Fitting a nanobody to a plasmid stabilization system protein

A protein surface that mixes hydrocarbon with charge poses a double problem. A partner gains by covering nonpolar side chains, but pays for every polar group that it takes out of water without offering a new interaction. The target here, a plasmid stabilization system protein rich in both isoleucine and lysine, set that problem for a 122-residue nanobody.

Target sequence: MTYNIEISEDAYKAFKKLQKKNKKQLEIINKKIKEIMENPNHYKPLRNDMKGIRRVHIDKSFVLTYKIDGNTIIIIDFDHHDKIYLINLILESFE

Starting nanobody sequence: DVQLVESGGGLVQPGGSLRLSCAASGFTFSKYSMGWFRQAPGKEREFIGAISYSNGTKFYAVSEKGRFTISRDNSKNTLYLQMNSLRPEDTAVYYCAANDDWLLFYGYNPYWGQGTLVTVSS

Backbone model:
């Protein structure tokens, strides 16, 4: 089964930094993306998430986010989970 | 030695199309992932997309969705980039890249071509 992968600018910049700072983590991300391509629906989106965003924990502290659009997997972001959850918490508090 | 030679660049009007080619030699083409980057004057080299050696998975920068198509022909050792709906901001030198690790195309030690200039101007 062949999926196209689209990579957001934010995710691309994060991966580029890992090339220099943590190549081992980049290899782990690579393996996870291959797993996602084999079973894109394995990681469920958040309950009631209108965007369909799915999260994969990398190591203990980092999160890769993606979504599925037809035969395309869109890699959205990679960052420390505290930063990702803090931004979501702030946005939800304004709703 | 590894050689990547881009061709097909030139002057094109906005809204036009170009197909770039990258002829590869000096390695087993079918075992390398291939990609396209570009660099406009005064800017960093920018990822456009790549195609995996293992299963032909295509990777695109989100900003180029729908306008650019990557393909490869292993029998001719050639990588292609079809560019449609060209805009003046697509003006850049376009570089072919080859790497034996598909994720590392995001700027990690690929072999590089010399580049081909694409100018999009009225």
């Amino acid at each position: 089964m062949t999926y196209n992968i689209e990579i957001s600018e934010d995710a691309y910049k994060a991966f580029k930094k890992l090339q220099k700072k943590n190549k081992k983590q980049l290899e782990i991300i690579n393996k996870k993306i291959k797993e996602i391509m084999e079973n894109p629906n394995h990681y469920k989106p958040l309950r009631n998430d209108m965007k369909g965003i799915r999260r994969v924990h990398i190591d203990k502290s980092f999160v890769l986010t993606y979504k599925i659009d037809g035969n395309t997997i869109i890699i959205i972001d990679f960052d420390h989970h505290d930063k990702i959850y803090l931004i979501n918490l702030i946005l939800e508090s304004f709703e | 030695d590894v050689q990547l030679v881009e061709s097909g660049g030139g002057l094109v009007q906005p809204g036009g199309s170009l197909r770039l080619s990258c002829a590869a030699s000096g390695f087993t083409f079918s075992k390398y992932s291939m990609g396209w980057f570009r660099q406009a004057p005064g800017k960093e080299r920018e990822f456009i997309g790549a195609i995996s050696y293992s299963n032909g998975t295509k990777f695109y920068a989100v900003s180029e969705k729908g306008r650019f198509t990557i393909s490869r022909d292993n029998s001719k050792n050639t990588l292609y980039l079809q560019m449609n709906s060209l805009r003046p901001e697509d003006t850049a030198v376009y570089y072919c890249a080859a790497n034996d690790d598909w994720l590392l195309f995001y700027g990690y030690n690929p072999y590089w071509g010399q580049g081909t200039l694409v100018t999009v101007s009225s």

Every structure and outcome was computed, and none was confirmed by experiment. Each variant was made by substitution in the best nanobody so far, called the parent. Residues are numbered sequentially along each chain, not by an antibody convention, and CDR2 and CDR3 are the binder's second and third hypervariable loops.

Predicted binding by the Thr57→Val/Tyr108→Asn variant resembled that of the parent, the starting nanobody, which had no reliable placement on the target. In the variant, Val57 of CDR2 lay against target Met37, while Asn108 of CDR3 grazed target Gln19 and Lys20. Valine and methionine made a reasonable nonpolar pair, but the variant offered no advantage and was set aside.

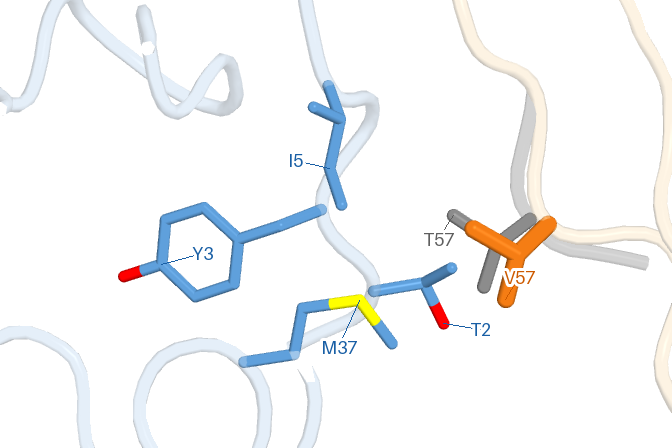
Thr57→Val near target Tyr3, Ile5 and Met37, with the old side chain gray, the new one orange and target residues blue. In every panel, a dashed line is a polar contact in that particular model; the text counts only contacts that most of the models share.

With Phe59→Leu/Tyr106→Phe/Tyr108→Gly, computed affinity was neither raised nor lowered appreciably. These substitutions removed an aromatic ring from CDR2, and a hydroxyl and an entire side chain from CDR3. Neither molecule settled into a dependable orientation, and the parent was kept.

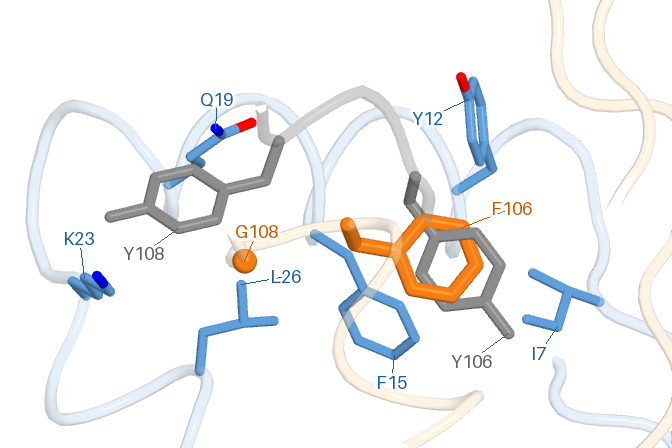
Tyr106→Phe/Tyr108→Gly with target Tyr12, Phe15, Gln19 and Lys23.

As for Lys58→Arg, this variant was predicted to bind much like the parent. The CDR2 substitution preserved a positive charge while exchanging an amine for a guanidinium group. Alone, it produced no well-defined complex and was not retained.

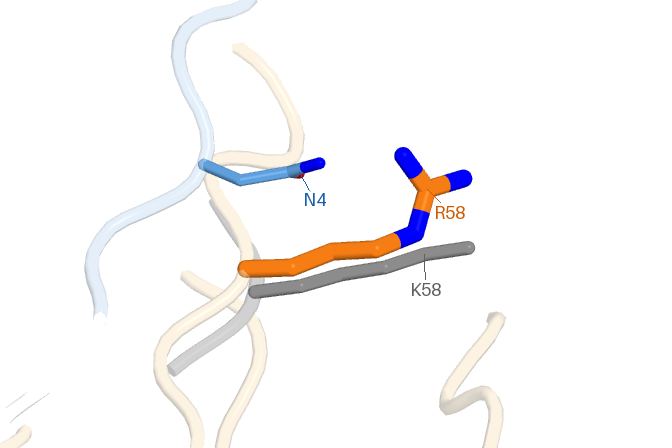
Lys58→Arg beside target Asn4.

For this binder, Leu103→Asp/Tyr106→Asn was predicted to hinder binding. Two large CDR3 side chains became smaller and more polar, perhaps leaving less nonpolar surface to bury. No trustworthy contacts were available to test that reading, and the parent stood.

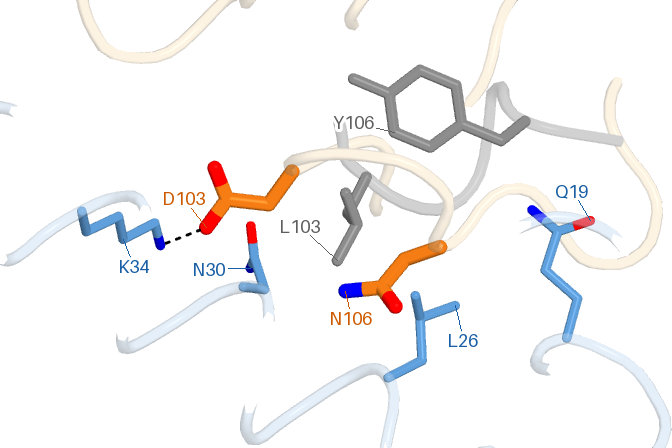
Leu103→Asp/Tyr106→Asn near target Gln19, Leu26, Asn30 and Lys34, with the old binder laid onto the new pose.

Trp102→Gln/Tyr108→Ser likely left complex formation unaffected, according to the calculation, and was not adopted. Two CDR3 aromatics gave way to polar groups. Because the binding geometry was uncertain before and after, the tie said little about their worth in a settled interface.

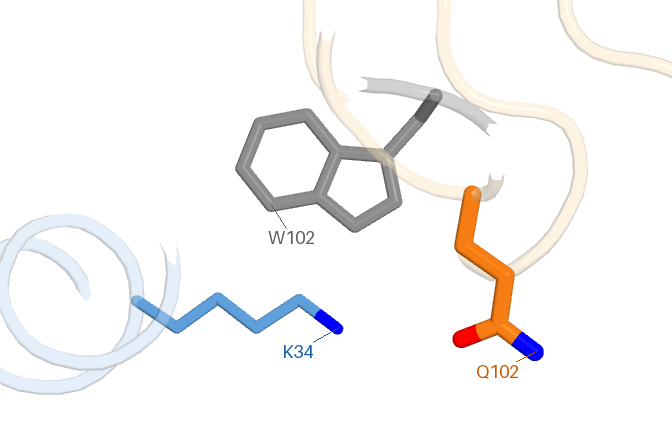
Trp102→Gln near target Lys34, with the old binder laid onto the new pose.

Relative to the parent, Phe59→Ser/Leu104→Asn seemed to disfavor formation of the modelled complex. Both CDR2 and CDR3 lost a hydrophobic side chain, but without a credible placement the decline could be traced to neither. The starting nanobody remained the parent.

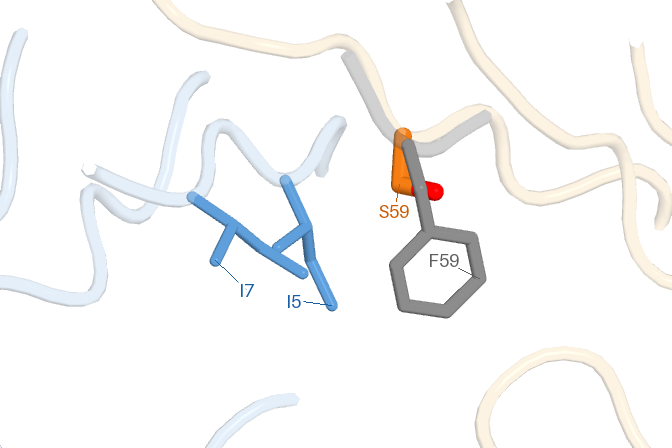
Phe59→Ser beside target Ile5 and Ile7.

Predicted binding by the Leu103→Tyr/Asn109→Asp variant surpassed that of the parent. A defined complex emerged in which Tyr103 of CDR3 rested against Asn30 on a target helix, while binder Asp109 made no lasting contact. The broad ring may have helped seat the loop, although an indirect effect of the aspartate could not be excluded. Both substitutions were carried forward.

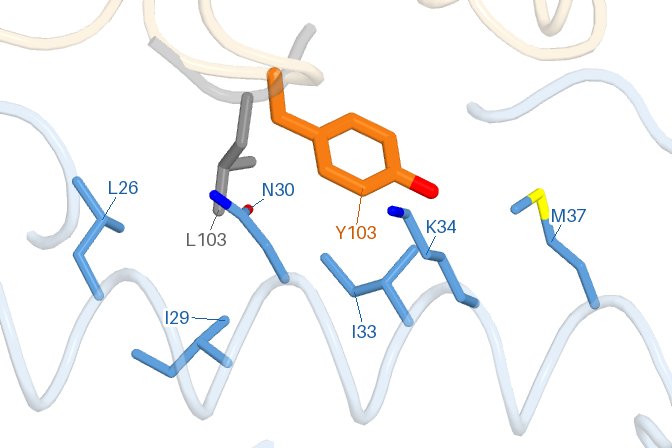
Leu103→Tyr among target Leu26, Asn30, Ile33 and Lys34.

With Ser52→Arg/Lys58→Arg/Tyr106→Leu, computed affinity was lowered relative to the new parent. There, binder Ser52 had no regular partner, binder Lys58 formed a backbone hydrogen bond with target Ile5, and binder Tyr106 covered target Ile7, Tyr12, Phe15 and Leu26. The variant lost its defined placement and was discarded. Added positive charge may have suited the lysine-rich target poorly, but the three changes could not be separated.

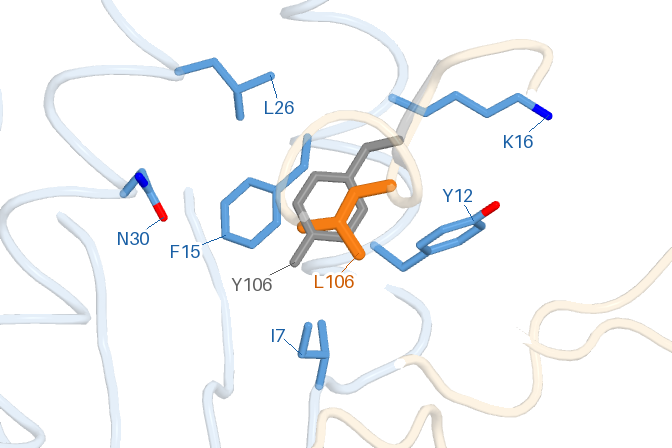
Tyr106→Leu among target Ile7, Tyr12, Phe15 and Leu26.

As for Leu104→Asp/Tyr106→Leu/Tyr108→Asp, this variant was predicted to bind far more tightly, and it became the parent. Binder Leu104 had only brushed target Gln19 and Lys23, whereas Asp104 formed a salt bridge with that lysine. Leu106 kept the tyrosine's contacts with target Tyr12 and Phe15, exchanging Ile7 and Leu26 for Gln19. Binder position 108 gave up its packing against target Gln19 and found no steady replacement.

Elsewhere, binder Trp102 came to lie on target Ile7 and Phe15, and framework Tyr60 on target Asn4, while binder Thr57 left target Ile5. Charge pairing and repacking of the nonpolar patch plausibly both contributed. The leucine substitution had just appeared in a losing variant, a reminder that a group's outcome need not be that of each member.

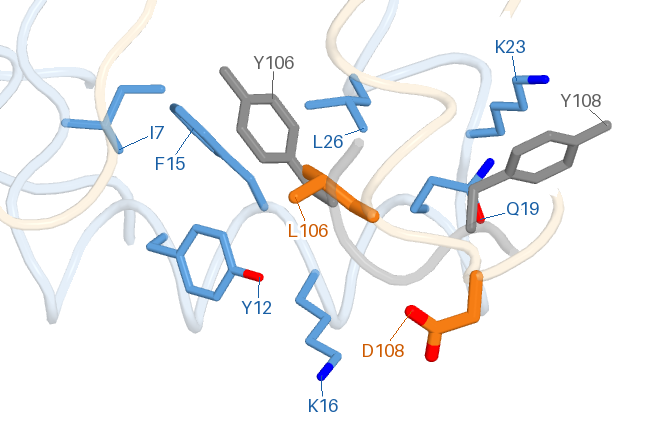
Tyr106→Leu/Tyr108→Asp with target Tyr12, Phe15, Gln19 and Lys23.

For this binder, Tyr53→Asn/Tyr103→Phe/Pro110→Ala hindered predicted binding and was dropped. Phe103 touched target Lys23, Leu26, Glu27 and Asn30 just as tyrosine had, binder positions 53 and 110 stayed without steady partners, and binder Leu106 gained target Leu26. The contacts did not explain the decline; altered loop shape after the loss of proline was one possibility.

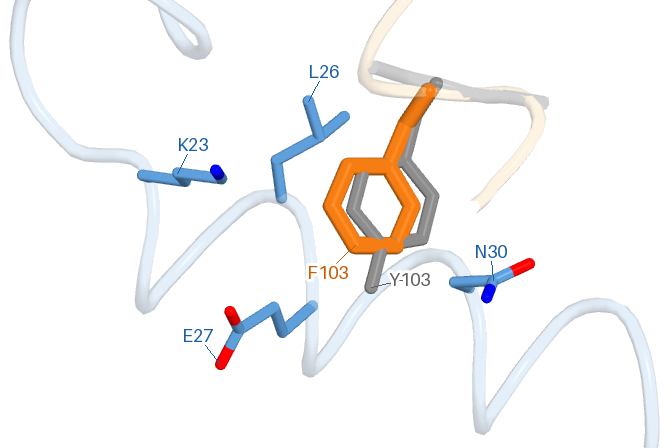
Tyr103→Phe beside target Lys23, Leu26, Glu27 and Asn30.

Ser54→His/Lys58→Arg/Leu106→Thr likely disfavored complex formation, by a large computed margin. In the parent, Ser54 skimmed target Lys34, Lys58 engaged target Asn4 and Ile5, and Leu106 lay on target Tyr12, Phe15 and Gln19. The variant could not be placed reliably and was rejected. Threonine, shorter and more polar than leucine, may have covered the aromatic patch poorly.

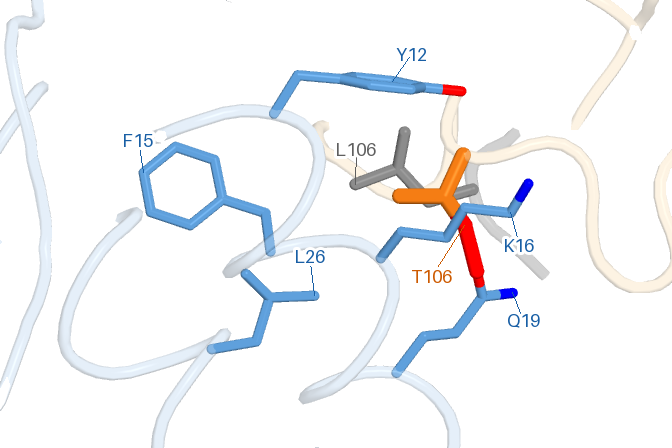
Leu106→Thr with target Tyr12, Phe15, Lys16 and Gln19.

Relative to the same parent, Leu106→Thr/Asp108→Gln seemed strongly to disfavor the modelled complex. Again no dependable geometry survived. Since binder Asp108 had lacked a steady partner, suspicion fell on the repeated loss of leucine from target Tyr12 and Phe15, although removing a negative charge could also have mattered.

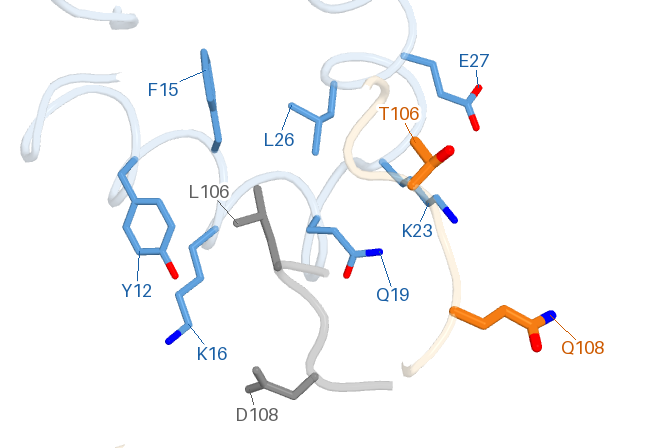
Leu106→Thr/Asp108→Gln near target Tyr12, Phe15, Gln19 and Lys23, with the variant laid onto the parent's pose.

Predicted binding by the Phe59→Trp/Leu106→Glu variant trailed far behind that of the parent, which was kept. Binder Phe59 had nestled against Ile5 and Ile7 of a target strand, where tryptophan may have been too bulky. Glutamate, in turn, would be costly to dehydrate against the target aromatics that leucine had covered. The variant's orientation was too uncertain to decide between these causes.

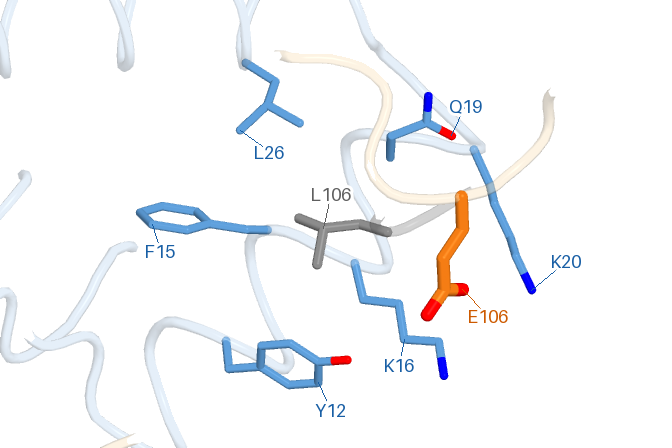
Leu106→Glu near target Tyr12, Phe15, Lys16 and Gln19, with the variant laid onto the parent's pose.

With Lys58→Arg/Asp101→Glu, computed affinity was raised, and both substitutions were retained. Arg58 preserved the backbone bond to target Ile5 and donated a hydrogen bond to target Asn4, against which lysine had merely rested. The longer Glu101 just reached target Asn30, where aspartate had made no steady contact. Binder Asp104 gained a hydrogen bond to target Gln19, while binder Tyr103 and Leu106 lost packing on target Glu27 and Gln19, respectively. Arginine, neutral when tried alone, perhaps helped only once the rest of the interface held it in place.

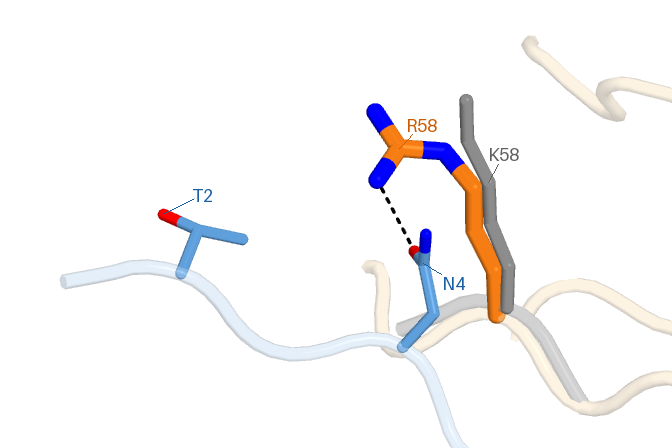
Lys58→Arg beside target Thr2 and Asn4.

As for Asn55→Asp, this variant was predicted to bind more tightly and became the parent. The CDR2 residue made only glancing contact with target Lys34 before and after. Here the gain belonged to a single substitution, and because amide and carboxylate are nearly the same size, longer-range attraction to the lysine was a reasonable inference.

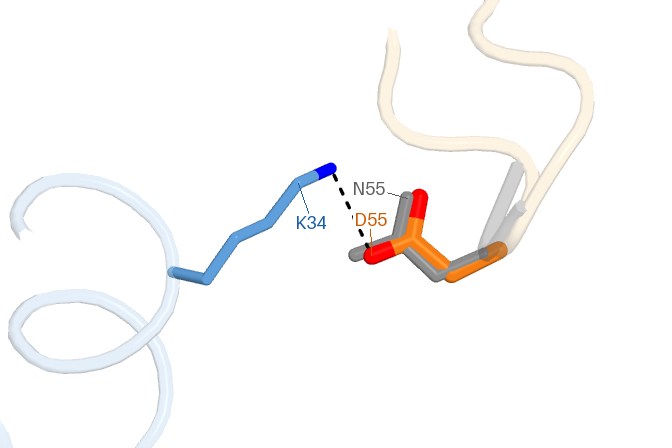
Asn55→Asp beside target Lys34.

For this binder, Glu101→Arg/Leu106→Phe was expected to hinder binding and was not kept. Arg101 lost the light touch on target Asn30 and reversed a charge. Phe106 added target Ile7 to leucine's partners, by then Tyr12, Phe15 and Lys16. However, binder Trp102 exchanged target Phe15 for Ile33, and binder Tyr103 lost target Lys23 and Leu26. The larger ring may have gained contact at its neighbors' expense.

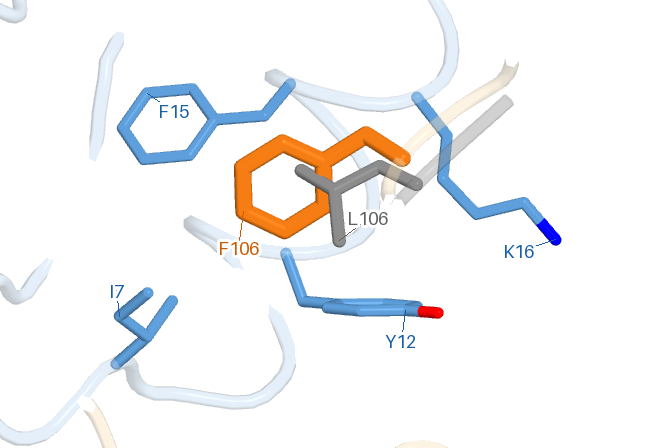
Leu106→Phe among target Ile7, Tyr12, Phe15 and Lys16.

Arg58→Phe/Phe59→Ser/Tyr103→Arg likely disfavored complex formation, and the predicted loss was large. The substitutions removed the hydrogen bond donor for target Asn4, the ring over target Ile5 and Ile7, and the ring along the target helix from Lys23 to Asn30. Any of these losses might have accounted for the lack of a convincing complex, and the parent stood.

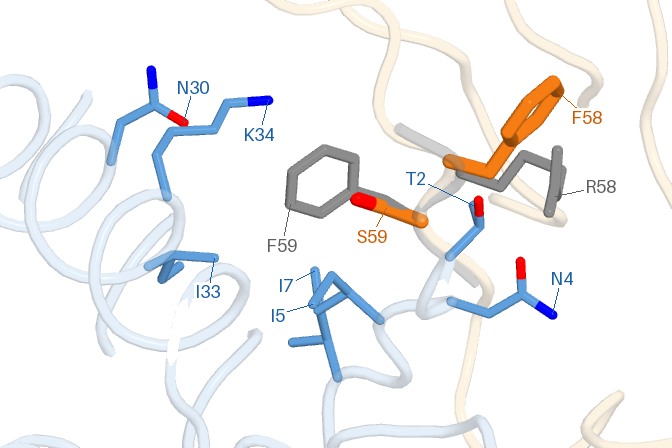
Arg58→Phe/Phe59→Ser near target Asn4, Ile5 and Ile7, with the variant laid onto the parent's pose.

Relative to the parent, Thr57→Tyr/Leu106→Trp seemed greatly to disfavor the computed complex and was rejected. Tyr57 lay on target Met37 as threonine had, while Trp106 kept target Tyr12 and Phe15 and traded Lys16 for Leu26. Such modest shifts did not explain so large a decline, though crowding by two bigger side chains was possible.

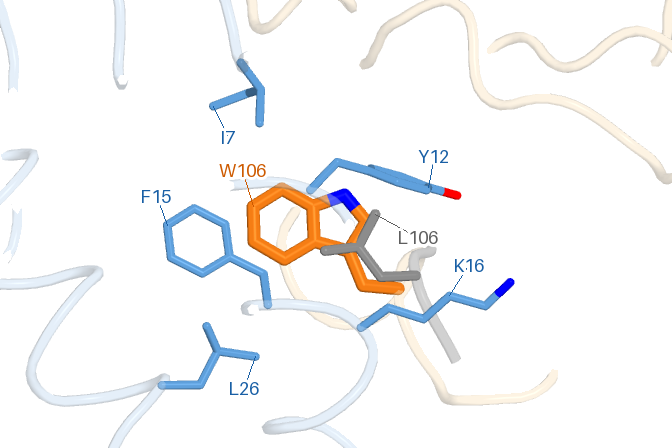
Leu106→Trp among target Tyr12, Phe15, Lys16 and Leu26.

The best design overall carried Asn55→Asp/Lys58→Arg/Asp101→Glu/Leu103→Tyr/Leu104→Asp/Tyr106→Leu/Tyr108→Asp/Asn109→Asp. It was predicted to bind far better than the starting nanobody, through a confidently modelled interface.

Final nanobody sequence: DVQLVESGGGLVQPGGSLRLSCAASGFTFSKYSMGWFRQAPGKEREFIGAISYSDGTRFYAVSEKGRFTISRDNSKNTLYLQMNSLRPEDTAVYYCAANDEWYDFLGDDPYWGQGTLVTVSS

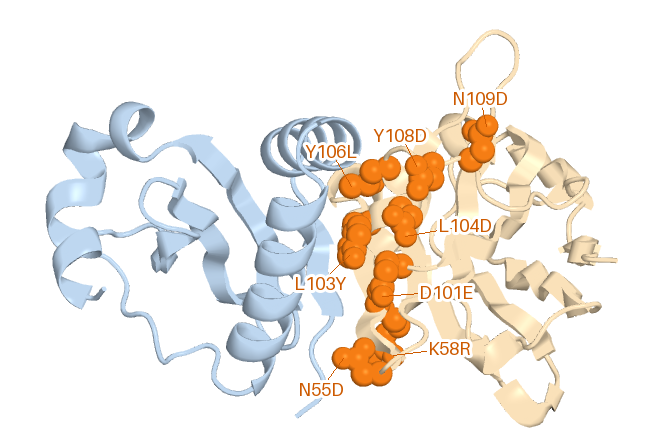
The whole final complex, with the target pale blue, the binder pale orange and side chains that differ from the start as orange spheres.

The predictions favored a binder that paired with the target's N-terminal strand while spreading CDR3 over the neighboring helices. Along the strand, binder Arg58, Tyr60 and Val62 supplied backbone hydrogen bonds to the segment bearing target Ile5 and Ile7. Binder Phe59 covered those isoleucines, and the arginine side chain bonded to target Asn4. At the margins, binder Thr57 met target Met37 and framework Phe47 met target Tyr12.

In CDR3, the favored arrangement had aromatic side chains at 102 and 103. Trp102 lay on target Ile7 and Phe15 and hydrogen-bonded to Asn30, while Tyr103 ran along target Lys23, Leu26, Glu27 and Asn30. Binder position 106 fared best with a medium-sized aliphatic residue, leucine, against target Tyr12, Phe15 and Lys16, although it was never varied alone. Carboxylates suited the basic rim: binder Asp55 sat near target Lys34, and in the final complex both Asp104 and the initially unpartnered Asp108 engaged target Gln19 and Lys23.

The changes to avoid, inferred from combined substitutions, were polar or oversized residues at binder position 106, serine or tryptophan at 59, and added positive charge at 52, 101 or 103. Overall, the predictions favored a paired strand, a closely fitted nonpolar center and acidic groups facing the target's lysines.